Researcher: The target is a putative GNAT family N-acyltransferase from Sinobacterium: MTTLNSSKIKVQPVNWFNYQKELTEIRTKVFIEEQSCPPDEEWDEYDRSSKHFIAYQDDIVLGCGRLMESGQIGRMAVYKHARGLGVGGAILATIVKYCAANNIENVMLNAQTHAIGFYQRYGFEATGDTFMEAGIPHQKMTLSN

The starting minibinder is: MQSFPPTPESYRFLWRLRDIAKSIDDLDEVRRRQLEELERVRREMGADDPFYRMLEEVLADDELFRQFVESFRTAKGLSHTVI

Co-folded model of the target and the binder:
């Protein structure tokens, strides 16, 4: 076991019930306040049953992600001040490791087309045709073994 | 179809188009109102913004328009990523 440096990004799998406050704060700030997402589009029935992931550095919350029971990844959010620093990658890498450790198959996501390159670095491949989701072009991506 | 990173302004505009699509059943009326909003923003921002040009193409094509409207009516939250 290596000694963790306080400057390293740490990602923790969490349950909705125990971390609802933190998760809602991140997603409200990033999706609702910054991106003007209607609240009725942001919160859905899957939050309670999903595995969630929170990224920290030196006990400072940086962002989050969601893995639905179906294997669908979504709700990837990083605070503005922490973007471009590898936080999103750390979250995604942790989700992928979690899926492998828990035998979760059919891991997938719907990527906005400008973000496909990011997911490709973590083993995802785009499949099928481009489609519109909430008015933005997307493509389904699946995890390759 | 070209890929453009959404901005907060482009998201706010999309949410206005979404509200039109969800509040009105008649697709002809939806298209008319969405075109009105797009024309207003295009006058303010100029003709060369690729995001609004893409939407102009979408609203002008019957098949793309139907897919566009359905994407708001059937969506259960956004599959967006902000990293």
């Amino acid at each position: 076991m290596t000694t963790l440096n306080s400057s390293k990004i740490k990602v923790q799998p969490v349950n909705w019930f125990n971390y609802q406050k933190e998760l809602t704060e991140i997603r409200t700030k990033v999706f609702i306040e910054e991106q003007s997402c209607p609240p009725d589009e942001e919160w859905d029935e899957y939050d309670r049953s999903s595995k969630h992931f929170i990224a920290y550095q030196d006990d400072i919350v940086l962002g989050c992600g969601r893995l639905m029971e179906s294997g669908q990844i979504g709700r990837m959010a990083v605070y503005k001040h922490a973007r471009g620093l590898g936080v999103g990658g750390a979250i995604l890498a942790t989700i992928v490791k979690y899926c492998a450790a828990n035998n979760i198959e059919n891991v997938m996501l719907n990527a906005q087309t400008h973000a496909i390159g990011f997911y490709q670095r973590y083993g995802f491949e785009a499949t099928g045709d481009t489609f519109m989701e909430a008015g933005i072009p997307h493509q389904k991506m699946t995890l390759s073994n | 179809m070209q890929s453009f990173p959404p901005t907060p302004e482009s998201y706010r505009f999309l949410w206005r188009l979404r509200d039109i699509a969800k509040s009105i059943d008649d697709l002809d009326e939806v298209r008319r109102r969405q075109l009105e909003e797009l024309e207003r923003v295009r006058r303010e921002m100029g003709a060369d913004d690729p995001f609004y040009r893409m939407l102009e193409e979408v609203l002008a094509d019957d098949e793309l328009f139907r897919q566009f409207v359905e994407s708001f009516r059937t969506a259960k939250g956004l599959s967006h990523t902000v990293i």

Where do they meet?

Modeller: The structures and binding outcomes here are all computed, not measured. The binder's first residues lie by target H114 and P137, its first helix runs along target Q35 to E41, and its fourth helix covers target M132 to G135. Its C-terminal tail reaches in among target F31, M76, F118 and Y119.

Researcher: Do the binder mutations P5S, L78G, H80Q and T81S loosen its hold on the target?

Modeller: No, the predicted hold becomes firmer, and this variant becomes the running best. Binder S5 rests against target H114, which proline only grazes. In the tail, G78 and S81 keep their hydrogen bonds to target R75 and Y119 but shed packing, while Q80 keeps target F31 and loses C37 and E42. These contacts, mostly losses, don't explain the gain.

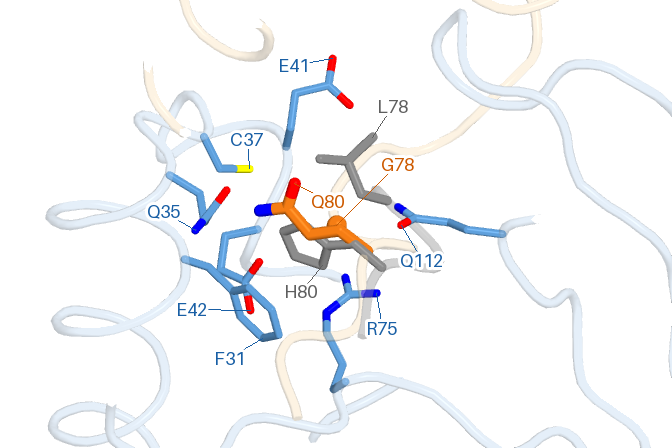
H80Q and L78G near target F31, C37, E42 and R75, with old side chains gray, new ones orange and target residues blue. Here and below, any dashes link polar atoms that lie close in one sampled model; only those that persist from model to model count as bonds in the text.

Researcher: Is the T7G, P8Q, S71L, F72V variant a stronger binder than the running best?

Modeller: No, it is predicted to be far weaker, with no reliable placement on the target. In the running best, binder T7 and P8 lie by target Q35 and E34, while S71 and F72 cover the M132 to G135 stretch. Leucine cannot make serine's hydrogen bond to the target G135 backbone, which may contribute.

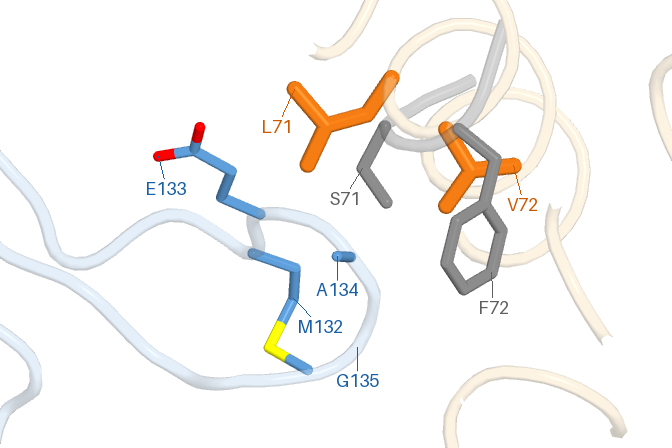
S71L and F72V beside target M132 to G135.

Researcher: Assess whether P8R with F72R damages binding.

Modeller: It does; predicted binding suffers badly, and the docking is uncertain. Binder P8 sits against target E34, and F72 against A134 and G135. That small nonpolar patch plausibly suits a charged arginine poorly, though either mutation could be responsible.

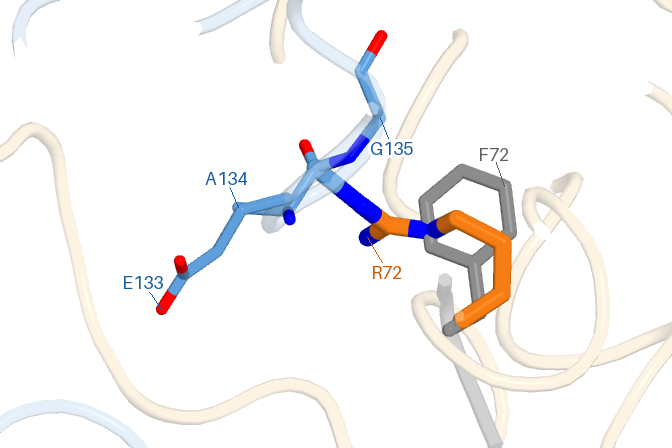
F72R beside target E133, A134 and G135.

Researcher: Do M1I, P8H, Y11N and V82Q weaken or strengthen the grip?

Modeller: They greatly weaken the predicted grip, leaving no dependable binding geometry. Besides binder M1 and P8, they replace two well-connected residues. Y11 lies against target Q35 and I136 and hydrogen-bonds to Q112, while V82 nestles by target V30 and F31. Polar amides probably fill those places poorly.

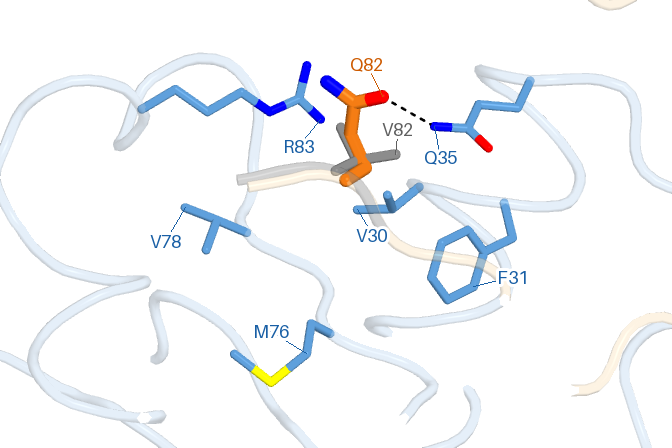
V82Q among target V30, F31, Q35, M76, V78 and R83.

Researcher: Do P8A, F72L and K76R reduce the hold?

Modeller: No, the modelled hold is firmer, and all three carry forward. Binder A8 keeps the contact with target E34, and R76 stays peripheral. L72 still meets target A134, now joined by binder A75. Position 72 evidently needs no aromatic ring, but the source of the gain is unclear.

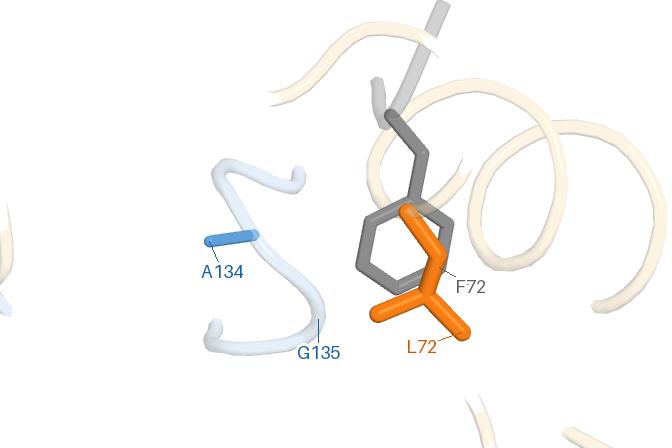
F72L next to target A134 and G135.

Researcher: Is the M54P, I83F variant stronger than the running best?

Modeller: No, it is computed to be much weaker and finds no convincing position. Binder M54 touches target P137 from the third helix, which proline could disrupt. At the tail's tip, binder I83 meets target F118, where a rigid ring may not fit.

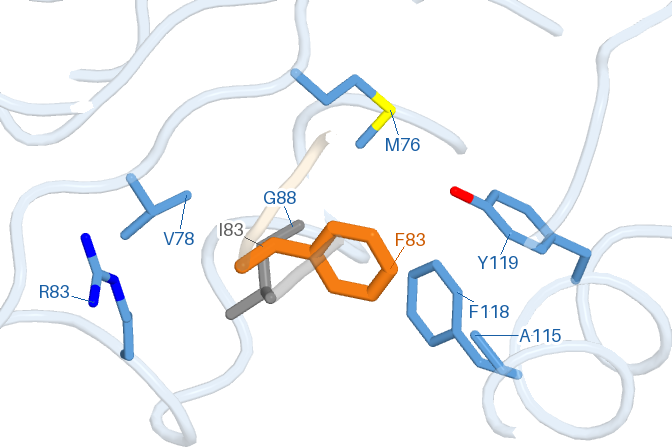
I83F among target M76, V78, F118 and Y119.

Researcher: Assess whether R18K, L72D, S79N and I83Y harm binding.

Modeller: They do; predicted binding falls sharply, with no trustworthy complex. The mutations alter binder R18's salt bridge partner for target E41 to the shorter lysine, and change S79, which only skims target R75. Likelier culprits are a charge at binder 72, facing target A134, and another ring at binder 83, facing F118.

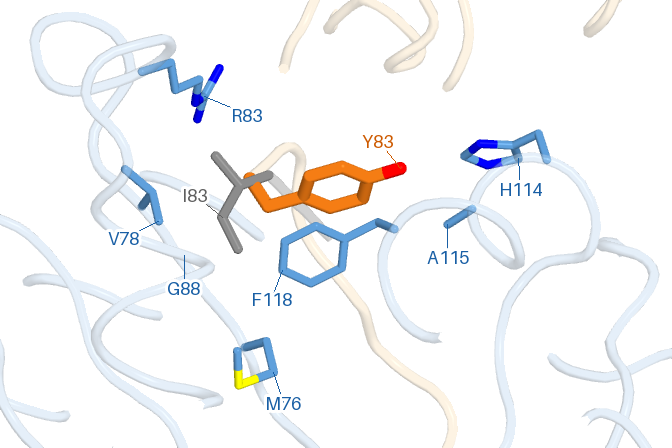
I83Y near target M76, V78, A115 and F118.

Researcher: Does S5E weaken or strengthen the grip?

Modeller: It greatly strengthens the predicted grip and joins the running best. Like serine, this binder loop residue leans on target H114. Elsewhere, binder M1 regains target P137 and V82 gains a backbone hydrogen bond to target V78, while P6 leaves H114. The longer side chain may settle the loop, but the contacts hardly explain so large an effect.

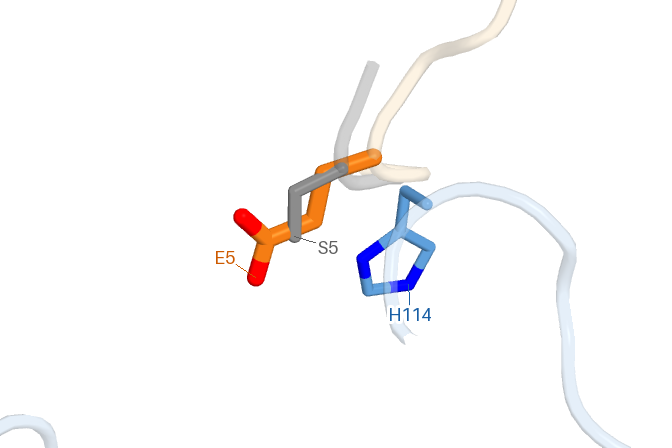
S5E beside target H114.

Researcher: Do S3H, W15S and Q80K loosen the hold?

Modeller: Yes, the predicted hold is reduced. Binder H3 bonds to the backbone of target T113 instead of H114. S15 gives up tryptophan's packing on target S36 to P38 and its hydrogen bonds to the Q35 and S36 backbone. K80 gains a salt bridge to target E42 but sits near positive R75. Losing the large ring plausibly costs most.

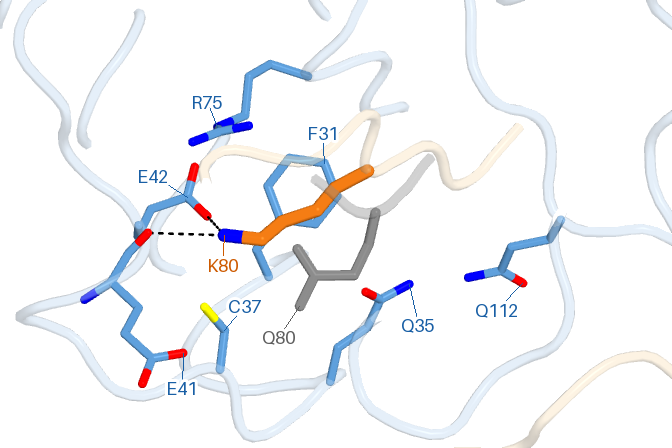
Q80K near target F31, E42 and R75.

Researcher: Is the M54F, I83L variant stronger than the running best?

Modeller: Yes, it is predicted to be stronger, and both mutations stay. Binder F54 presses on target M132 and P137, which methionine now only brushes. L83 trades target G88 for M76 and Y119 while keeping F118. Both plausibly fit their hydrophobic surroundings better, so neither earns sole credit.

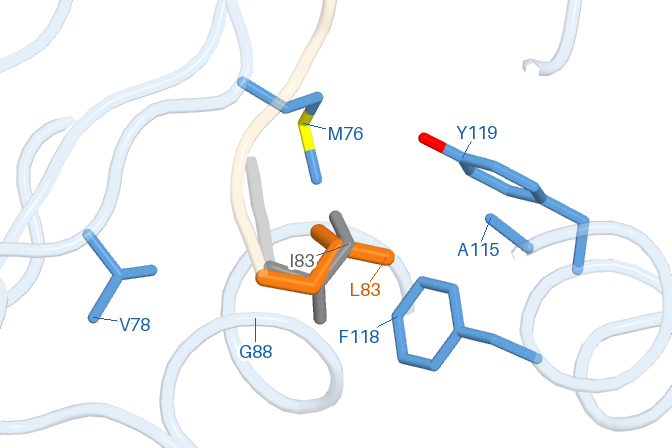
I83L among target M76, G88, F118 and Y119.

Researcher: Assess whether A8Y, F68Q, V82Y and L83Y damage binding.

Modeller: They do; computed binding suffers heavily. Binder Y8 reaches target E34, but Q68 loses G135. Binder Y82 loses target V30 and the backbone hydrogen bonds to M76 and V78, and Y83 loses M76 and Y119. The bulky rings seem to unseat the tail.

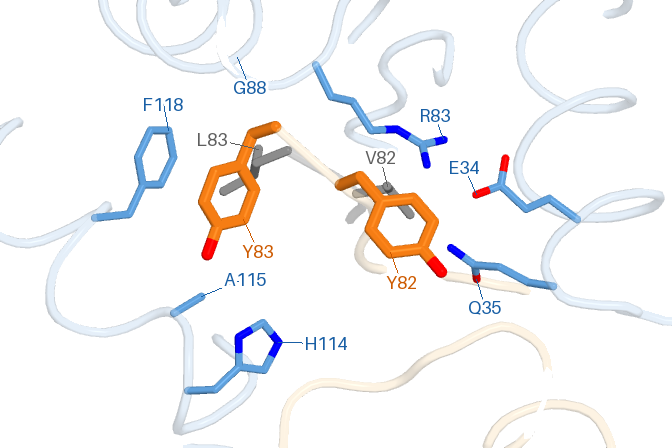
V82Y and L83Y near target E34, R83, A115 and F118.

Researcher: Does Q2K weaken or strengthen the grip?

Modeller: Neither; the predicted grip is essentially unchanged, so the running best stands. Binder Q2 has no lasting target contact, and lysine merely grazes target P137.

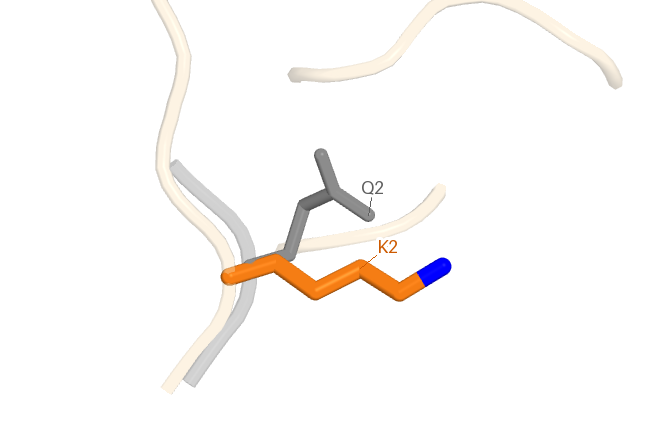
Q2K, with no target residue close enough to draw.

Researcher: Do L14W and S79T reduce the hold?

Modeller: Yes, the predicted hold drops steeply, and the binder has no clear docking position. Binder L14 rests on target I136, where tryptophan may be too large. Binder S79 hardly meets target R75, though threonine could affect the tail's shape.

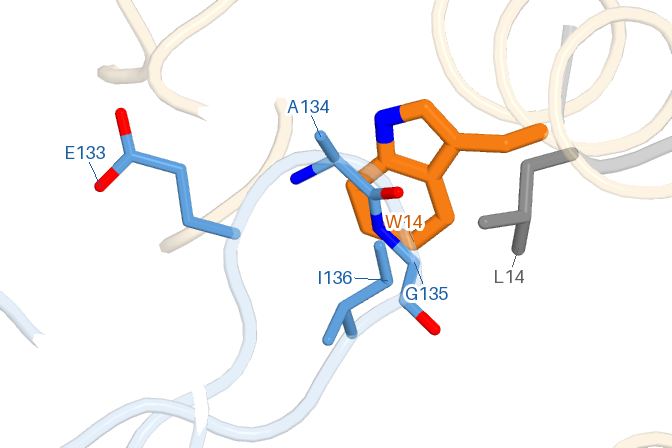
L14W beside target E133 to I136.

Researcher: Is the E5R variant stronger than the running best?

Modeller: No, it is predicted to be equivalent, so glutamate stays. Binder R5 leans on target H114 just as E5 does. Since reversing the charge changes little, side-chain length probably explains the advantage over serine better than charge does.

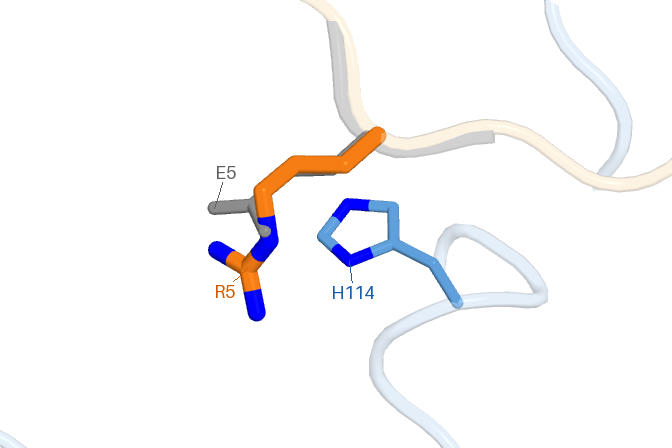
E5R beside target H114.

Researcher: Assess whether S3L, F4W, P6L and L64F harm binding.

Modeller: They do; modelled binding is far poorer. Binder L3 gains packing on target H114, but W4 leaves target I136 and P137, and L6 keeps I136 while losing Q112 and H114. In the fourth helix, F64 pulls away from target M132. Larger side chains apparently spoil a close fit.

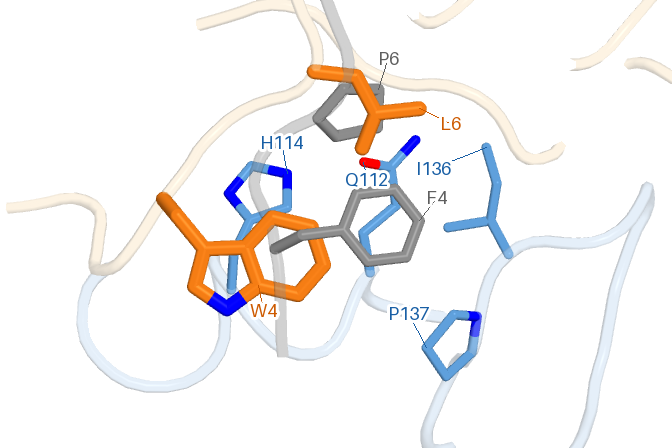
P6L and F4W near target Q112, H114, I136 and P137.

Researcher: Do L14E, W15H and G77A weaken or strengthen the grip?

Modeller: They weaken the predicted grip severely, and no placement is credible. Glutamate puts a charge where binder L14 meets target I136, and histidine offers less surface than W15 for target S36 to P38. Binder G77 scarcely contacts the target, but alanine could restrict its loop.

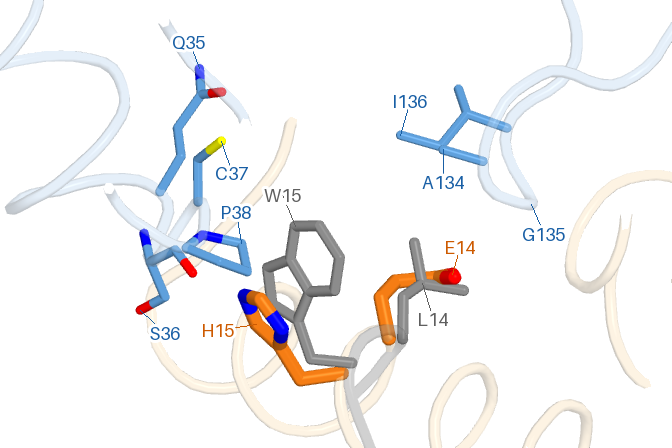
W15H and L14E, laid onto the earlier design's pose, near target Q35 to P38 and A134 to I136.

Researcher: Do Q80R and L83I loosen the hold?

Modeller: Yes, the predicted hold is reduced. Binder R80 adds packing on target F31 and C37 and a salt bridge to E42, but, like lysine, approaches positive R75. Binder I83 gains target V78 and G88 and loses Y119. Charge repulsion or the altered tip could outweigh the new contacts.

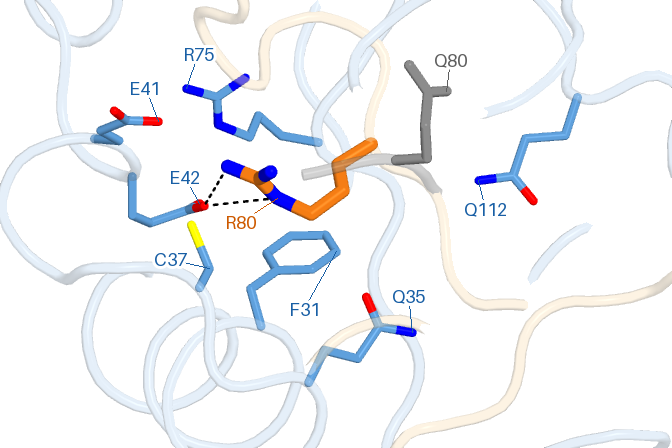
Q80R near target F31, C37, E42 and R75.

Researcher: Which design is best overall?

Modeller: The one carrying P5E, P8A, M54F, F72L, K76R, L78G, H80Q, T81S and I83L. It has a confidently modelled interface and is predicted to bind far better than the start: MQSFEPTAESYRFLWRLRDIAKSIDDLDEVRRRQLEELERVRREMGADDPFYRFLEEVLADDELFRQFVESLRTARGGSQSVL

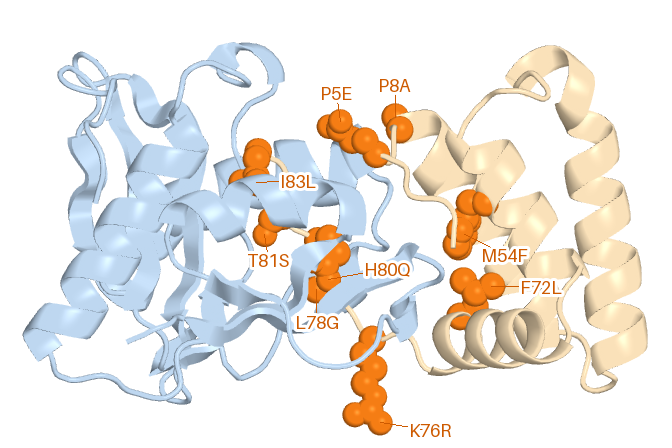
The final complex, with the target pale blue, the binder pale orange and side chains that differ from the start as orange spheres.

Researcher: What does this target want from a binder?

Modeller: The predictions favor hydrophobic cover over target M132 to P137, from binder F4, L14, F54, L64, F68 and L72, with S71 hydrogen-bonding to the backbone. Target H114 suits a long side chain of either charge at binder 5, next to P6. The first helix does best keeping Y11 for target Q112, W15 for S36 to P38, and R18 for E41. In the tail, the predictions favor S81 bonding to target Y119, a compact V82, and L83 against target M76, F118 and Y119.

They disfavor charges at binder 14 and 72, positive residues at 80, rings at 82 and 83, smaller residues at 11 and 15, and proline at 54. Those warnings all come from combined mutations, so each is an inference.